Target, a bacterial NUDIX hydrolase: MHDYPYHIVAVMGVVTNSEGRILLVKTERRGWEPLGGQVEAGENLIEALQREILEESGCTVTVDKLVGVYSNPAPPPKLIFAFSCSHAAGEPQPSHETSDAGWFTPEEALQMVVHQPQHVRLRDVLSHNESIIYRSYTTNPYQVLYEKRF

Starting nanobody, numbered sequentially along the chain: QVQLVESGGGSVQAGGSLRLSCAASGNTNSVIGVGWFRQAPGKEREGVAALLIARETTYYADSVKGRFTVSLDNAKNTVYLQMNSLKPEDTALYYCAAAERPAGDKYLEASTYDYWGQGTQVTVSA

Every structure and binding effect described here is predicted by computation, not measured.

The first mutant is p.Leu52Gly, and its predicted effect is strongly negative. In the starting design, which serves as the baseline, Leu52 of CDR2 rests against Gln111 on a target helix. Glycine removes that side chain and loosens the backbone, and the mutant cannot be placed reliably on the target. Lost packing is a plausible cause.

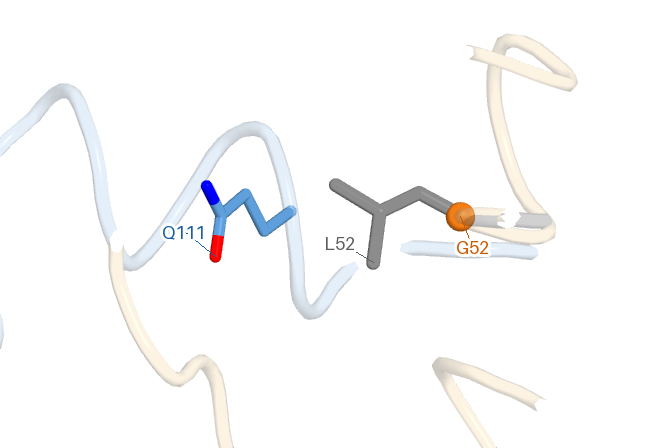
p.Leu52Gly overlaid on the baseline pose near target Gln111, with the old side chain in gray, the new in orange and the target's residues in blue. Dashes in these pictures mark polar contacts in a single prediction; the discussion ignores those that don't recur across predictions.

With p.Lys106Arg, the nanobody is predicted to bind much more weakly. Lys106 in CDR3 has no lasting contact with the target, and arginine keeps its positive charge, yet the binding pose becomes uncertain. The contacts do not explain this result.

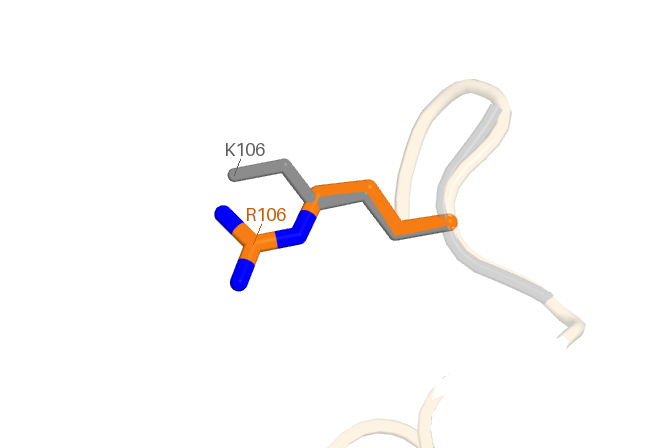
p.Lys106Arg overlaid on the baseline pose, with no target residue near enough to draw.

The mutant p.Asn27Asp/p.Leu52Ser/p.Tyr107Leu underperforms in silico. In the baseline, Asn27 of CDR1 grazes target Glu28, while Leu52 lies against target Gln111 and Tyr107 of CDR3 hydrogen-bonds to it. The replacements bring a negative charge near a glutamate, shrink the leucine and remove the tyrosine hydroxyl. No dependable pose emerges, and any of these could be responsible.

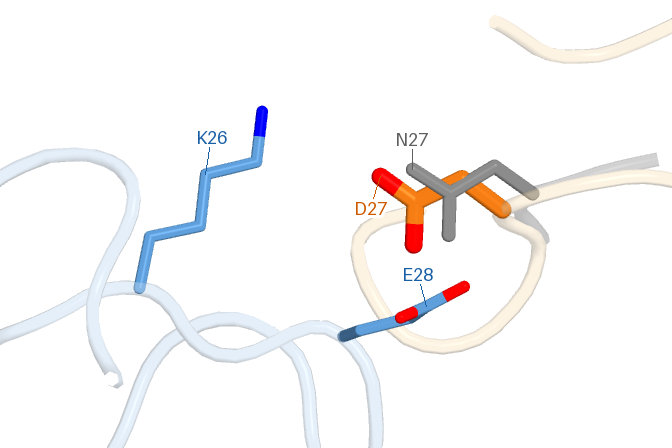
p.Asn27Asp with target Lys26 and Glu28.

For p.Asn29Asp/p.Ser30Thr, both in CDR1, the predicted effect is strongly negative. The binder's Asn29 hydrogen-bonds to the backbone of target Glu28 and Arg29 and nestles against target Arg29 and Arg30; its neighbor Ser30 meets target Lys26. Aspartate might seem suited to nearby arginines, but it lacks asparagine's hydrogen-bond donor. That loss, or threonine's added methyl group, may be why the pose becomes unreliable.

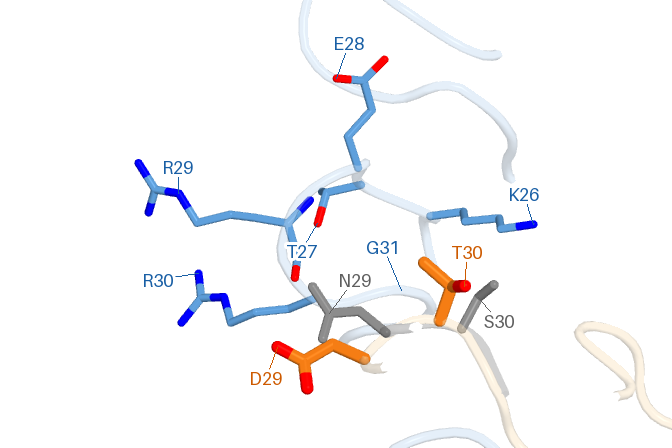
p.Asn29Asp/p.Ser30Thr with the target stretch from Lys26 to Gly31.

The mutant p.Val31Ile/p.Gly104Glu/p.Tyr107Arg performs about as well as the baseline in silico and is not kept. Binder position 31 in CDR1 still only brushes target Val114, and position 104 in CDR3 does the same with target Gln111. Arg107 fails to reproduce the tyrosine's hydrogen bond to Gln111, while the binder's Ala54 gains contact with target His119. The bond is evidently dispensable in this combination, perhaps because other changes offset its loss.

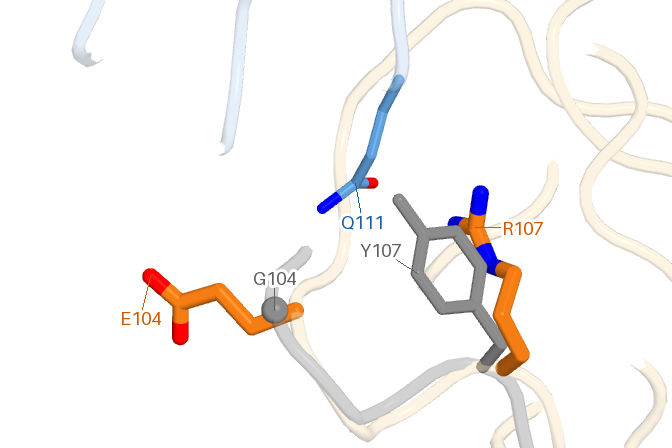
p.Tyr107Arg and p.Gly104Glu with target Gln111.

Much weaker binding is predicted for p.Ala54Gly/p.Glu56Leu/p.Asp105Gly. Ala54 of CDR2 fits against target Gln111 and Val114, whereas Glu56 in CDR2 and Asp105 in CDR3 have no stable partner on the target. The mutant has no well-defined pose. Losing the alanine methyl may matter, as may the flexibility that glycine adds to both loops.

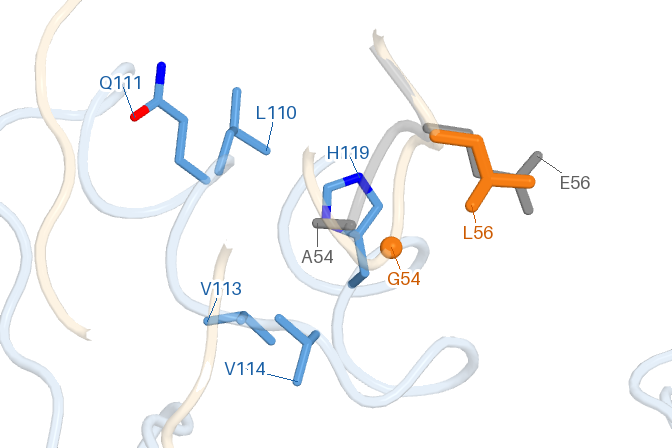
p.Ala54Gly and p.Glu56Leu overlaid on the baseline pose, with target Leu110, Gln111, Val113, Val114 and His119.

The mutant p.Gly104Leu/p.Lys106Arg/p.Thr112Ser, all in CDR3, outperforms the baseline in silico by a wide margin and replaces it. Where Gly104 only skimmed target Gln111, Leu104 lies against Glu107 and Glu108 of the target helix and makes a backbone hydrogen bond to Gln111. Leucine can cover the nonpolar stems of glutamates, and it restricts the backbone more than glycine does. The binder's Tyr107 also settles against Gln111, and its Arg55 reaches target His119, though close to the like charge of target Arg123.

Binder positions 106 and 112 stay off the target, so Leu104 is the likeliest source of the gain, although it is not tested alone. Arg106, unfavorable by itself, is carried forward in this company.

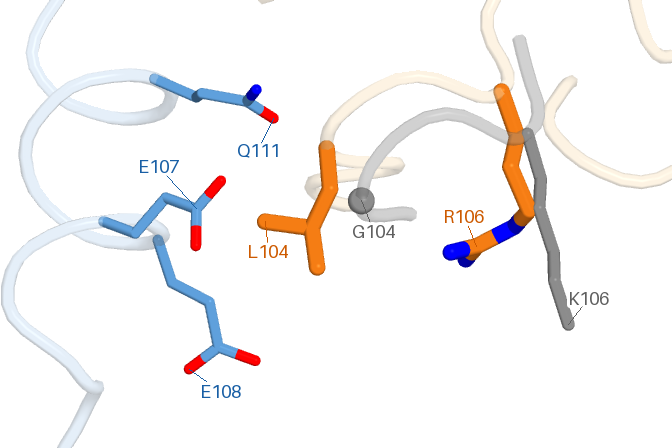
p.Gly104Leu and p.Lys106Arg with target Glu107, Glu108 and Gln111.

The predicted effect of p.Ser30Gly/p.Leu52Met/p.Tyr107Leu is negative. The binder's Ser30 lightly touches target Lys26 and Gly31, and glycine keeps only the latter contact. Met52 still meets target Gln111, but Leu107 provides neither the tyrosine's hydrogen bond nor its packing there. Binder Ala54 also parts from Gln111, and Arg55 from target His119. A looser hold around Gln111 may account for the decline.

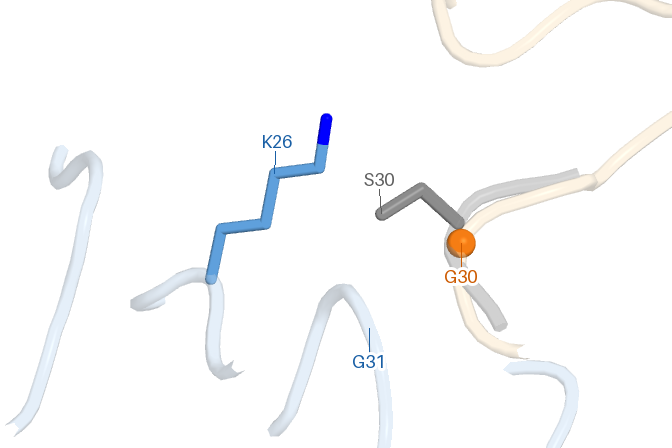
p.Ser30Gly with target Lys26 and Gly31.

On its own, p.Pro102Ile is predicted to bind far more weakly. Pro102 of CDR3 sits against Glu108 and Met112 on the target helix. Isoleucine is also nonpolar, but the model finds no convincing pose with it. This suggests that the site depends on proline's compact ring or on the backbone shape it imposes.

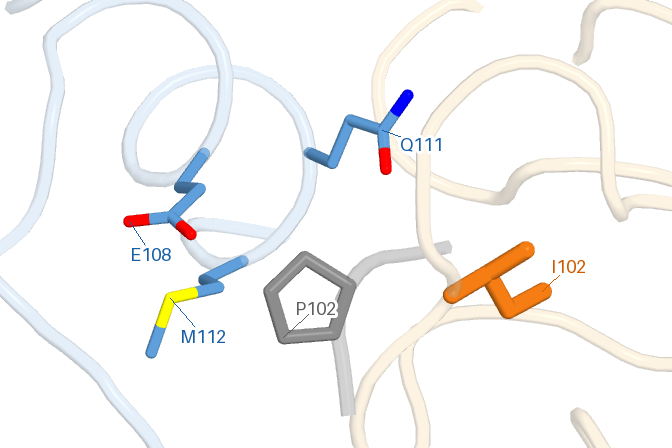
p.Pro102Ile overlaid on the baseline pose, with target Glu108, Gln111 and Met112.

In silico, p.Val31Ser/p.Ala54Ser/p.Leu104Gln underperforms the baseline. Binder position 31 remains marginal to target Val114. Ser54 keeps alanine's contacts with target Gln111 and Val114 but not with His119, which the binder's Arg55 also loses. Gln104 merely grazes Gln111, giving up both the backbone hydrogen bond and the packing against target Glu107 and Glu108. That fits a preference for leucine over a flexible polar side chain, though the serines may contribute.

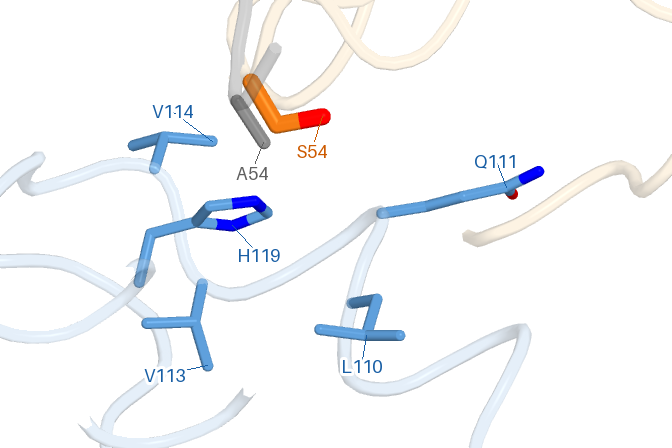
p.Ala54Ser with target Leu110, Gln111, Val113, Val114 and His119.

The mutant p.Gly33Ala/p.Ile53Leu is predicted to bind more tightly and becomes the baseline. Position 33 in CDR1 makes no regular target contact as either residue, and Leu53 in CDR2 leans on Val114 in a target loop, as isoleucine did. Nearby, binder Arg55 gains packing against target Arg123, while Ala54 loses it against Val114. These shifts do not clearly explain the gain; alanine may steady CDR1, or leucine's shape may suit the valine better.

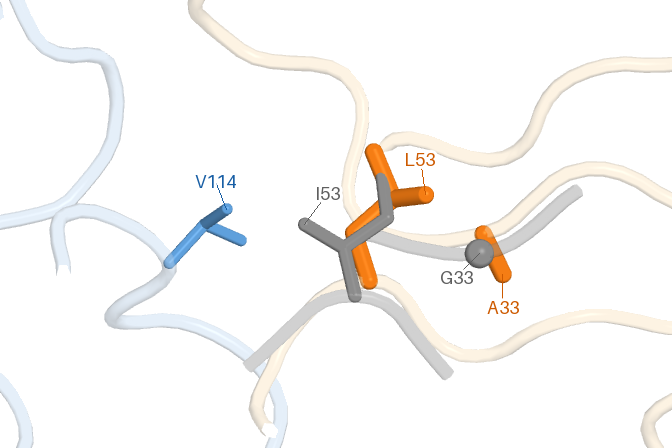
p.Ile53Leu and p.Gly33Ala with target Val114.

For p.Asn29Asp/p.Leu104Gly/p.Ser111Glu, the predicted effect is strongly negative. The binder's Ser111 in CDR3 is off the interface, but the other replacements alter Asn29, which bonds to the backbone of target Glu28 and Arg29, and Leu104, which holds the helix at target Glu107, Glu108 and Gln111. The pose is unresolved, plausibly because CDR1 and CDR3 are disturbed together.

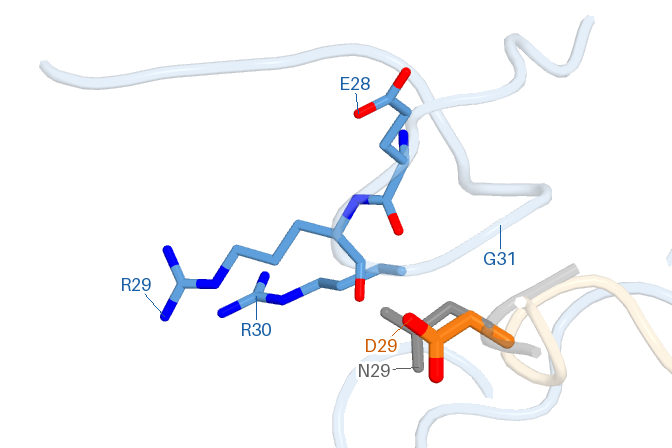
p.Asn29Asp with target Glu28, Arg29, Arg30 and Gly31.

The mutant p.Asn27Gly/p.Ile32Leu/p.Tyr107Phe falls far short of the baseline in silico. Binder Asn27 has only a glancing contact with target Glu28, but Ile32 in CDR1 fits against the nonpolar Met112 and Val114 of the target. Leucine moves the branch point of that side chain, and phenylalanine lacks the hydroxyl with which Tyr107 can bond to target Gln111. The changes look conservative, yet no trustworthy pose remains to show which matters.

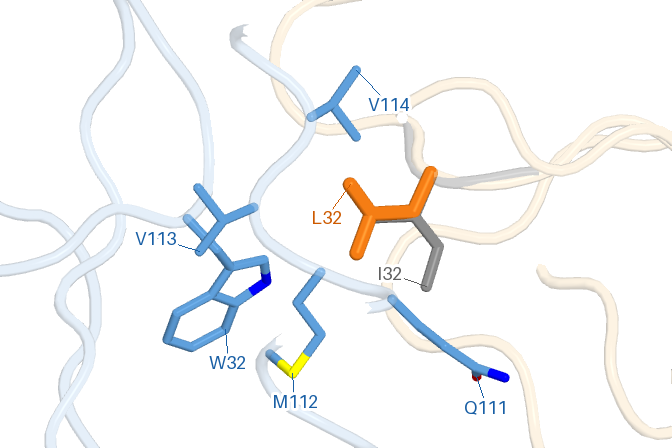
p.Ile32Leu overlaid on the baseline pose, with target Trp32, Gln111, Met112, Val113 and Val114.

With p.Leu52Val/p.Tyr107Glu, predicted binding is much weaker. Val52 still contacts target Gln111, and the binder's new Glu107 still hydrogen-bonds to it, but the tyrosine ring's packing is gone. Binder Pro102 and Leu104 now press against Gln111, and Leu104 loses its backbone hydrogen bond. Keeping a bond from position 107 is thus not enough. The smaller side chains may alter how the loops seat, and added negative charge may be unwelcome near this acidic helix.

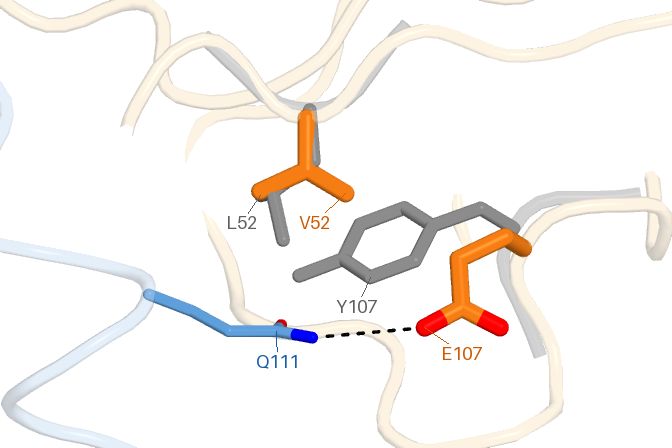
p.Tyr107Glu/p.Leu52Val with target Gln111.

The predicted effect of p.Ile32Val/p.Arg55Gly is neutral, and the baseline stands. The shorter Val32 keeps target Met112 but no longer reaches Val114. Gly55 in CDR2 barely reaches target His119, shedding both arginine's packing and its like-charge encounter with target Arg123. The salt bridge from binder Glu100 to target Lys26 also disappears. Relief from repulsion may balance these losses.

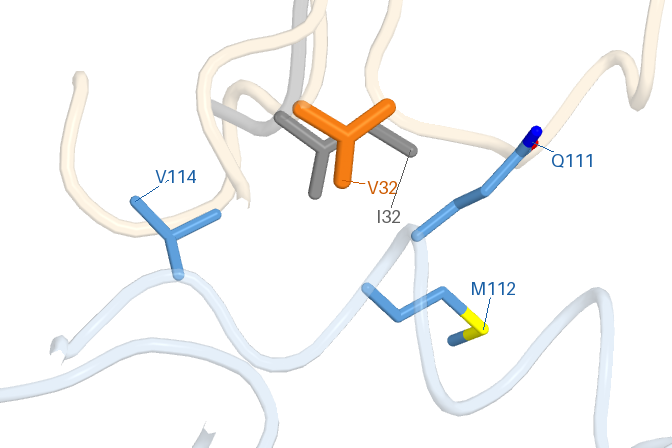
p.Ile32Val with target Gln111, Met112 and Val114.

The mutant p.Ser30Phe/p.Leu52Asn/p.Arg55Glu underperforms heavily in silico. Binder Ser30 skirts target Lys26, Thr27 and Gly31, where a phenyl ring may not fit, and Asn52 puts a polar group where leucine rests on target Gln111. Glu55 could in principle pair with target Arg123, but with the pose uncertain, the charge reversal cannot be judged separately.

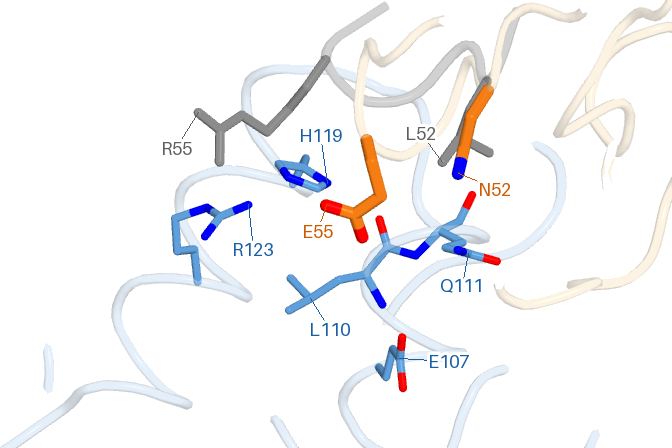
p.Arg55Glu and p.Leu52Asn overlaid on the baseline pose, with target Glu107, Leu110, Gln111, His119 and Arg123.

For p.Arg55Asn alone, the predicted effect is positive, and the mutant becomes the baseline. The binder's Arg55 lies against target His119 and Arg123, placing positive charges close together. Neutral Asn55 makes no persistent target contact, and neighboring Ala54 regains target Val114. Removing the repulsion and letting CDR2 resettle appear to be worth more than the arginine's packing.

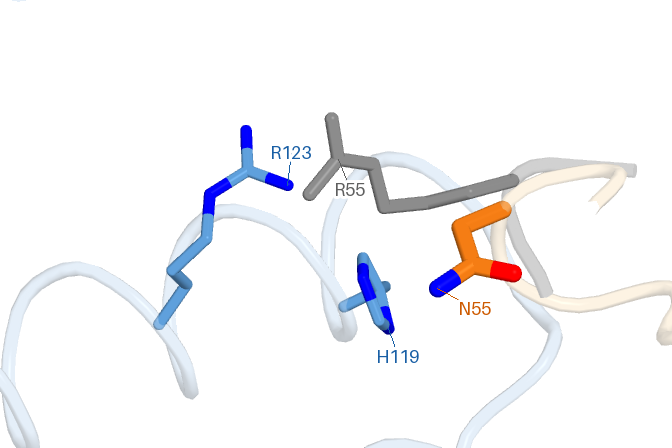
p.Arg55Asn with target His119 and Arg123.

The mutant p.Ser30Thr/p.Glu100Arg/p.Pro102Ser is predicted to bind much more weakly. Glu100 in CDR3 forms a salt bridge with Lys26 on a target strand, and arginine would turn that attraction into repulsion. Ser102 removes the proline ring from target Glu108 and Met112, while Thr30 adds bulk near Lys26. No credible pose results, and the damage cannot be assigned to any one replacement.

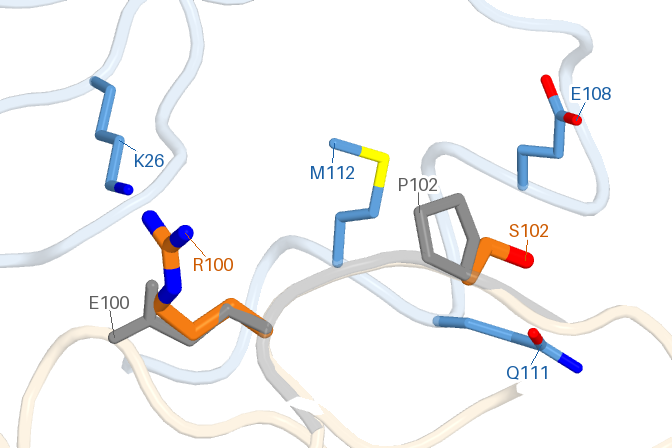
p.Pro102Ser and p.Glu100Arg overlaid on the baseline pose, with target Lys26, Glu108, Gln111 and Met112.

The best design overall carries p.Gly33Ala/p.Ile53Leu/p.Arg55Asn/p.Gly104Leu/p.Lys106Arg/p.Thr112Ser. It is predicted to bind much more tightly than the starting nanobody, and its interface is modelled with confidence.

Final sequence: QVQLVESGGGSVQAGGSLRLSCAASGNTNSVIAVGWFRQAPGKEREGVAALLLANETTYYADSVKGRFTVSLDNAKNTVYLQMNSLKPEDTALYYCAAAERPALDRYLEASSYDYWGQGTQVTVSA

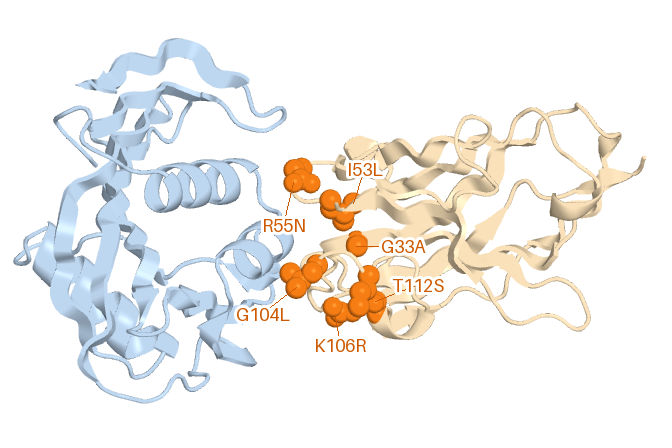
The whole final complex, with the target in pale blue, the binder in pale orange and the side chains that differ from the start as orange spheres.

The predictions favor a binder that surrounds target Gln111 and covers the surface beside it. In CDR3, that means a rigid Pro102 against target Glu108 and Met112, and a nonpolar Leu104 against target Glu107 and Glu108, with its backbone bonded to Gln111. The binder's Tyr107 offers Gln111 both a ring and a hydrogen bond, although arginine is tolerated in one combination. Binder Leu52 and the small Ala54 complete the contact with Gln111, and Ile32, Leu53 and Ala54 supply aliphatic surface for the target's Met112–Val114 patch. At the polar edge, the favored designs keep the amide of Asn29 at the backbone of target Glu28 and Arg29, and the acidic Glu100 opposite target Lys26. Binder position 55 does best with neutral asparagine, which avoids placing a positive charge beside target Arg123.

The clearest things to avoid are glycine at binder position 52 and isoleucine at 102, each strongly unfavorable alone. Other substitutes for Leu52, aspartate at 29, larger side chains at 30, arginine at 100 and giving up Leu104 are also disfavored, though that evidence comes only from combined replacements.